# A minibinder against a bacterial thioesterase domain

The starting design was a 65-residue helical minibinder that laid two helices against a bacterial thioesterase domain-containing protein. All structures and effects described here came from comparing computer predictions, and none was measured.

Target: MTAGPEPNERVAEVRERVDASTFHRAFGMRLEHVAEGEVDLRLEAGPEHLNLMGTVHGGVLATLADSATGLAYRTVLEPGTTFTTIQLSLTYLTAGRAGRIVARGRVVKQGRRTGYAEADVVDGKGKLLARATALLAVTPEPQ

Starting binder: SVYQKLNTLRAEVYYLMEEGADPEDVDMALEMLEEAAEELRESGENNEAALAEIRALYRMAEAMR

Here is the predicted structure of the unmutated complex.
Amino acid sequence: MTAGPEPNERVAEVRERVDASTFHRAFGMRLEHVAEGEVDLRLEAGPEHLNLMGTVHGGVLATLADSATGLAYRTVLEPGTTFTTIQLSLTYLTAGRAGRIVARGRVVKQGRRTGYAEADVVDGKGKLLARATALLAVTPEPQ
Amino acid sequence: SVYQKLNTLRAEVYYLMEEGADPEDVDMALEMLEEAAEELRESGENNEAALAEIRALYRMAEAMR
């Protein structure tokens, strides 16, 4: 494996990015776990996250999964590169209720210019609400 | 599910065709296509269409080597 930034450096970067992110803060997402190839994002779903039927909006689950897979992949990026998610695929398995929701993002495969990550979105009891796969395109970092 | 993986692998193969195929990415796609096919065969479901698509994608990726 070609040496890039130490895994701890990318992990620290992800912590800093999430801490500084107005999007994550406004949406209510908190970093629960980060390690090489792994990110868990937590959301305490409240009234602002519900659809008209009173369950957690599918878009909320999708946002959690998209962010968890992307942040997980950021922990394994080579120096001088960044990425764009080019496909996110979700299967919604169970309606979510208000309360704790966690997206567990994991890198599955890392190529040179593409990568794969997955996420399981679970509730506070560990019940699987949704499952996601993501295709990421790796590009040079803008100067 | 394997069908979610197939959606993603389809996107991968076409992305490589359009944007340029690095050998490492092609090898990754081939490996994942083999894994998906194996998963489908183990499922016990009638998977003829999905397996045929995997074979087609595999041939496309293989040709990019």

Helix 1 ran across the target's strands, with binder Q4 near target T91, T8 on Y116 and L135, and Y15 against I86, T114 and A137. Helix 2 sat beside the target's G111–R113 loop and reached K109. Throughout, positions up to 65 belong to the binder and higher ones to the target. Each round mutated the incumbent, the best design up to that point.

## Round 1: E12R and D22E

Binding-wise, the E12R/D22E variant was predicted to be severely impaired. E12 had hydrogen-bonded to target T114 and lain against L135, while D22 had formed a salt bridge with R112. The variant could not be placed reliably and was dropped. Since D22E preserved the charge, the likelier cause was a long, positive arginine near the target's basic loop.

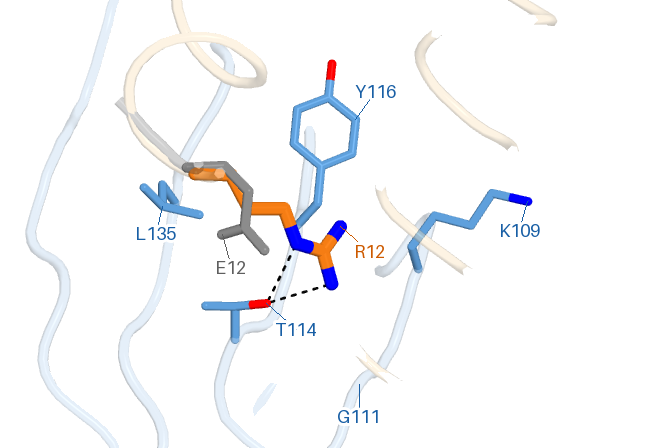
E12R with target T114 and L135, showing the old side chain in gray, the new in orange and target residues in blue. Each close-up shows one of several predicted models, with close polar atoms joined by dashes; the discussion ignores those that don't recur across predictions.

## Round 2: L9R and E24L

L9R with E24L sharply weakened predicted binding. L9 had made no lasting target contact, and E24 had rested on target G111 and R112. No dependable pose emerged, so the cause stayed unclear, though both mutations made the binder more positive opposite a basic patch.

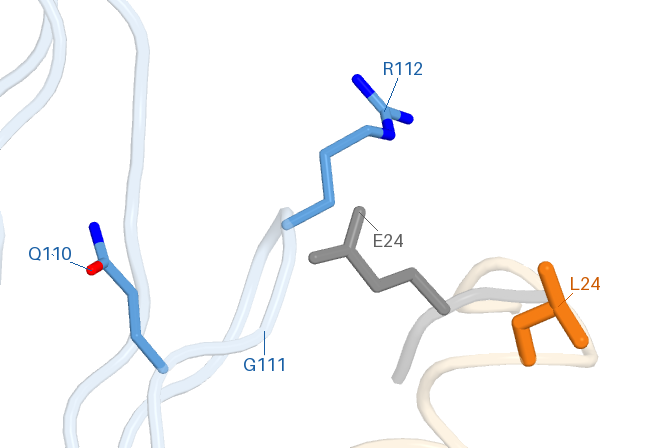
E24L beside target G111 and R112.

## Round 3: M28L and E35A

Once M28L and E35A were made, the binder was expected to grip more loosely than the incumbent. M28 had stretched across target K109, Q110 and T114, and E35 had paired with K109. The new contacts were uncertain. Branched leucine may have fitted less well than flexible methionine, and alanine could not keep the salt bridge.

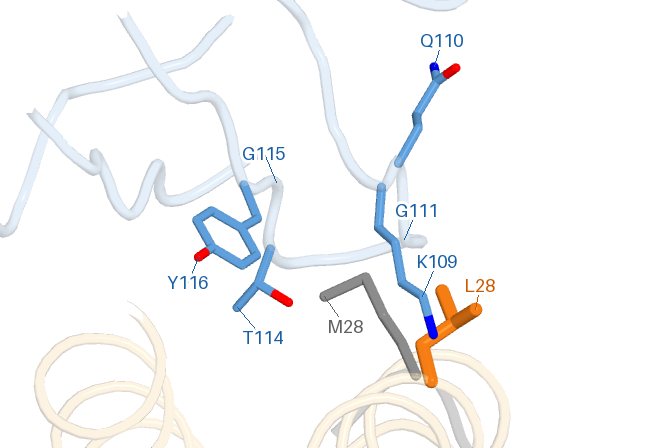
M28L among target K109, Q110 and T114.

## Round 4: Q4T and N7P

The computed call for Q4T with N7P was that binding went up. Q4 had hydrogen-bonded to target T91 and the backbone of S89 and R131. T4 kept the T91 bond, met A132 and T133, and used its own backbone to bond with S89 and T133. P7, like N7, only grazed Q87 and S89.

Binder T8 also gained contact with target Q87, T133 and A134, while E12 stopped packing against T114. The shorter threonine may have let helix 1 settle closer to the sheet, though the proline could have contributed. Both mutations were carried forward.

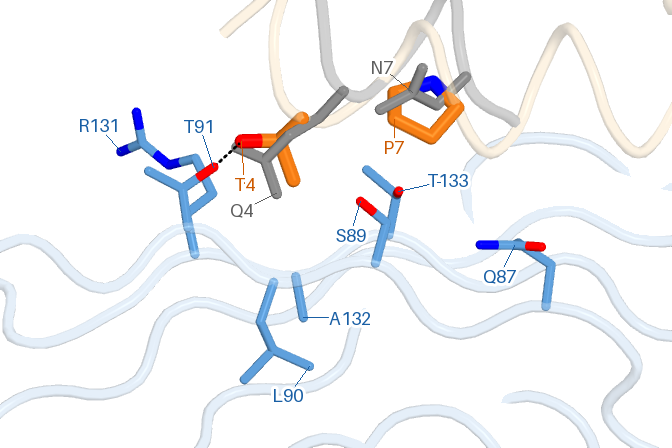
Q4T and N7P over target Q87, S89, T91 and T133.

## Round 5: A11P and A21D

The thing to know about A11P with A21D was that it greatly weakened the modelled interaction, leaving no trustworthy pose. A11 had touched target Q87, while loop residue A21 had no regular partner. Proline lacks a backbone NH, and a second one, deeper into helix 1 than P7, plausibly distorted the helix.

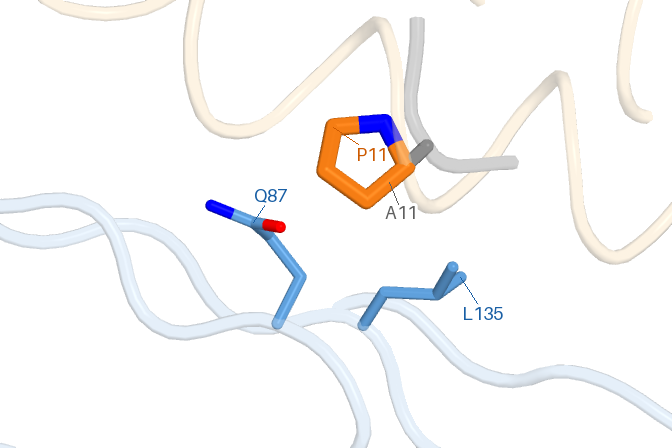
A11P near target Q87 and L135.

## Round 6: E12R and M28Q

In predicted binding, the E12R/M28Q variant was badly impaired. E12 had lain on target L135, and M28 on K109, Q110 and T114. The replacements could not be located with confidence. This second setback involving E12R strengthened the case against arginine there, although making position 28 polar may also have hurt.

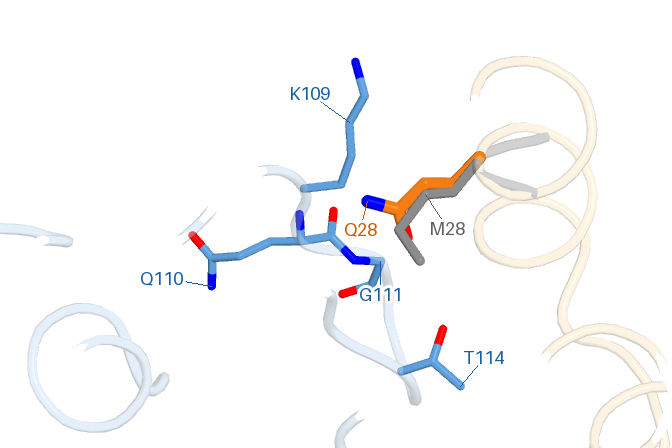
M28Q facing target K109, Q110 and T114.

## Round 7: E24G and D25M

E24G with D25M weakened computed binding drastically, and the pose became uncertain. E24 had touched target G111 and R112. D25 had hydrogen-bonded to the backbone of R112, R113 and T114, and to the T114 side chain. Methionine could not reproduce that network, which probably anchored helix 2, and glycine may have loosened the helix too.

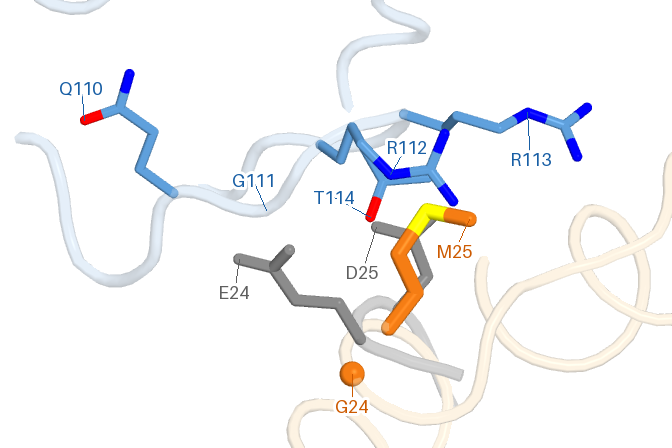
E24G and D25M at the target's G111–T114 segment.

## Round 8: S1Y and M32L

With S1Y and M32L in place, the binder was predicted to hold on more tightly than the incumbent. Y1 lay against target R131, which serine had only brushed, and L32 retained methionine's contacts with K109 and Y116. Elsewhere, binder T4 reached L90, E12 regained its packing on T114, and M28 met Y116. Broader packing may explain the gain, but neither mutation was isolated. Both were kept.

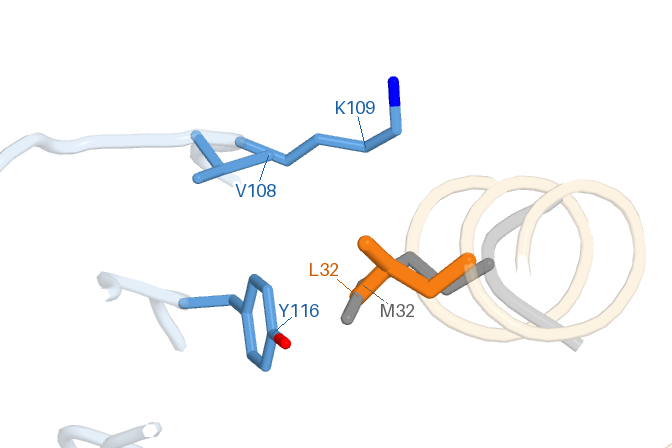
M32L against target K109 and Y116.

## Round 9: Y15M, D22N and E31V

For Y15M, D22N and E31V together, the call was that predicted binding fell steeply. Y15 had covered target I86, T114 and A137, while D22 and E31 had formed salt bridges with R112 and K109. No credible pose remained. An aromatic ring and both charges went at once, so their separate costs were unknown.

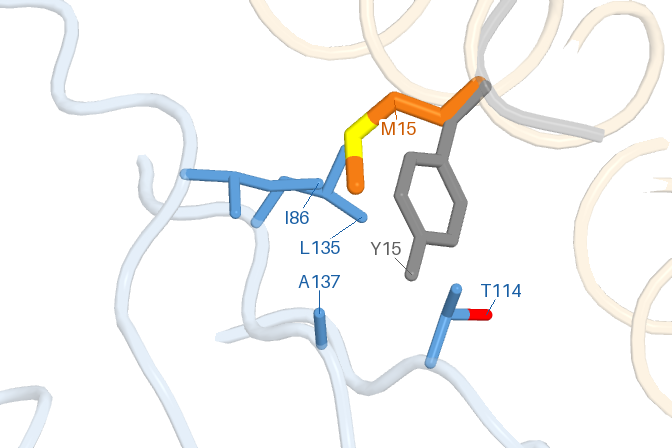
Y15M over target I86, T114, L135 and A137.

## Round 10: Y1D and E24A

Y1D with E24A left the modelled interaction essentially alone. D1 scarcely reached target R131, where tyrosine had packed, and A24 kept G111 but lost R112. A hydrogen bond to target S89 shifted from binder T8 to the backbone of T4. Unless the effects cancelled, neither original side chain was essential. The incumbent stayed.

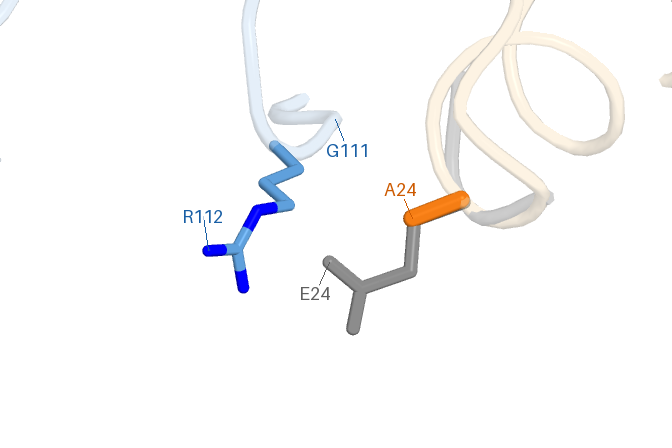
E24A next to target G111 and R112.

## Round 11: E12I and R65Q

As for binding, the E12I/R65Q variant was computed to be improved. I12 gave up glutamate's contacts with target T114, including the hydrogen bond, and nestled against Y116 and L135. Position 65 had no stable target contact in either form. Binder Y15 gained L135, M28 traded Y116 for G111, and T8 lost Q87.

The result suggested that this largely hydrophobic spot preferred a compact nonpolar side chain, consistent with both arginine setbacks. The pair was carried forward.

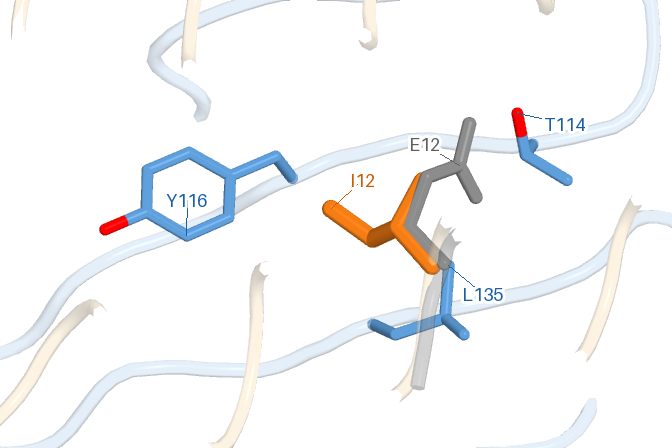
E12I with target T114, Y116 and L135.

## Round 12: A21L and M28R

A21L with M28R greatly reduced predicted binding and gave no reliable placement. A21 had been free of persistent contacts, but M28 had fitted along target K109, Q110, G111, T114 and G115. Arginine probably brought too much bulk and positive charge beside K109. Leucine, glutamine and arginine had now all fared worse here, though always with a second mutation.

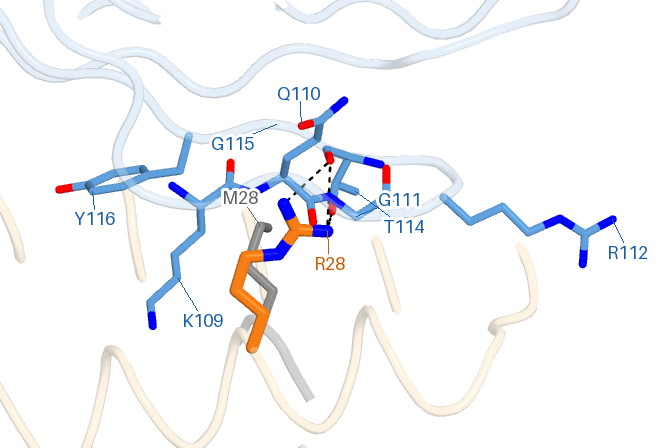
M28R along the target's K109–Y116 stretch.

## Round 13: K5E and T8L

After K5E and T8L, the binder was expected to grip far more loosely than the incumbent. K5 had formed a salt bridge with target E118. T8 had hydrogen-bonded to S89 and T133 in a snug site that included Y116, A134 and L135. The variant's pose was unresolved, but glutamate would be expected to repel E118, and leucine added bulk while removing the hydroxyl.

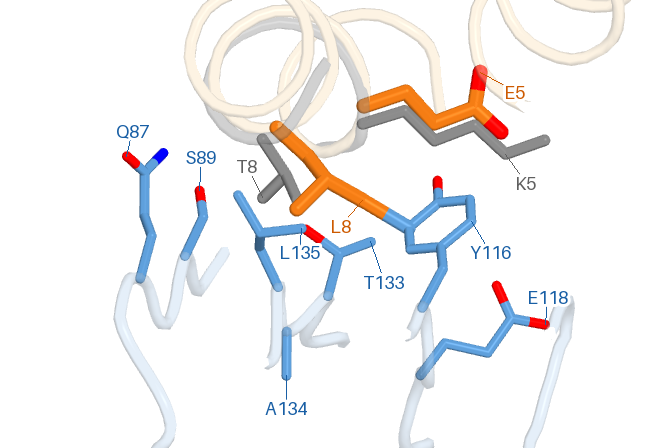
K5E and T8L near target E118, S89, T133 and L135.

## Round 14: T4N and D22W

The call on T4N with D22W was that computed binding stayed flat. N4 preserved the hydrogen bonds to target T91 and T133, with its packing shifted toward T91. W22 lay against R112 and R113 in place of aspartate's salt bridges, and binder T8 lost its bond to S89. Tryptophan can stack against arginine, which may have compensated. Neither mutation was adopted.

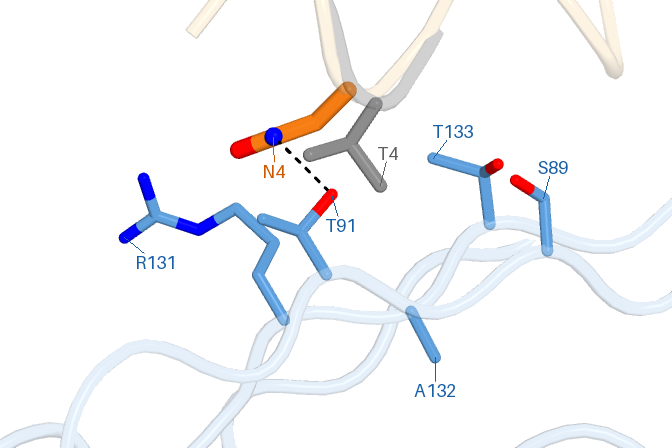
T4N among target T91, R131 and T133.

## Round 15: Y1R, L6I and E42A

Y1R, L6I and E42A together strengthened the predicted interaction. Y1 had by then only skimmed target R131, whereas R1 rested on L93. Positions 6 and 42 had no consistent target contact before or after. The backbone of binder P7 gained a hydrogen bond to Q87, but T4 lost its T91 bond and A132 contact, and T8 its S89 bond. These mixed changes did not clearly explain the gain. All three mutations were kept.

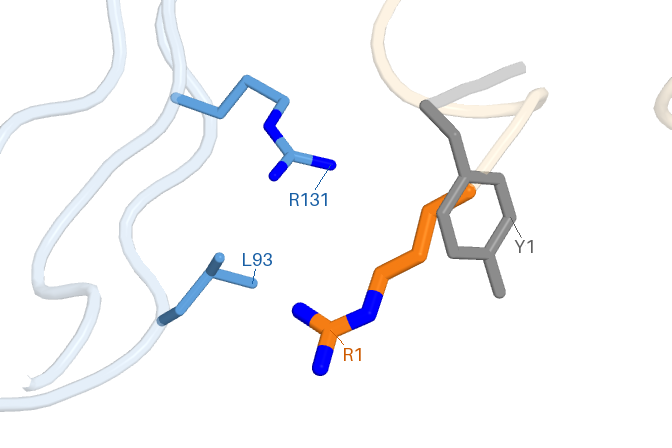
Y1R near target L93 and R131.

## Round 16: Y15D and E35K

Binding-wise, the Y15D/E35K variant was modelled as heavily impaired, with no convincing pose. Y15 had spanned target I86, T114, L135 and A137, and E35 had paired with K109. Aspartate put a small charged group on a mostly nonpolar patch, and lysine set like charges together. Either could account for the loss.

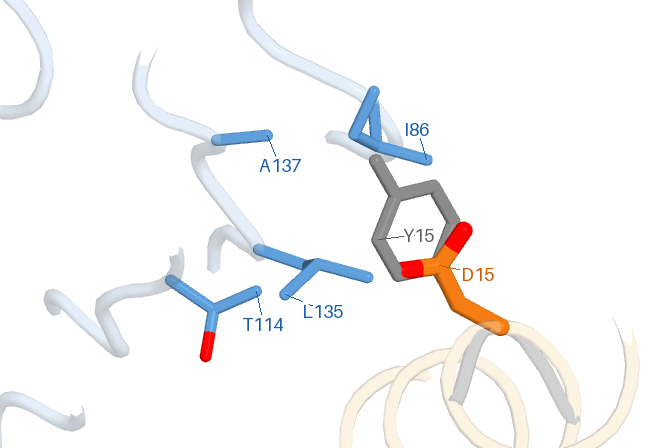
Y15D above target I86, T114, L135 and A137.

## The final design

The best design came from round 15 and was predicted to bind far better than the start, with a confidently modelled interface. Relative to the start, it carried S1R, Q4T, L6I, N7P, E12I, M32L, E42A and R65Q.

Final binder: RVYTKIPTLRAIVYYLMEEGADPEDVDMALELLEEAAEELRASGENNEAALAEIRALYRMAEAMQ

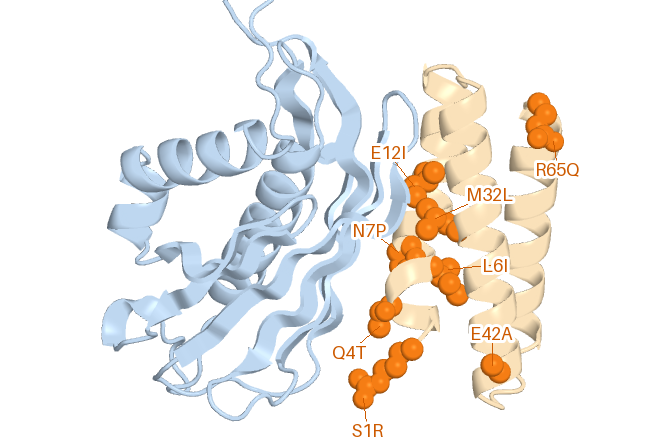
The final complex, with the target in pale blue, the binder in pale orange and side chains that differ from the start as orange spheres.

## What this target wants

Because mutations always came in groups, these preferences are inferences. On helix 1, the predictions favored a small polar residue at binder position 4, a positive K5 opposite target E118, and T8 hydrogen-bonded to T133. They also favored nonpolar cover for the target patch formed by I86, Y116, L135 and A137, supplied by isoleucine at 12 and tyrosine at 15.

On helix 2, they favored D25 bonded to the target's R112–T114 backbone, flexible M28 beside it, leucine at 32 against Y116, and acidic E31 and E35 around K109. Positions 1, 22 and 24 accepted some very different side chains.

The predictions argued against arginine at binder positions 12 or 28, bulk at 8, proline at 11, and loss of the D25 carboxylate or the Y15 ring. They also disfavored charge reversals facing target K109 or E118.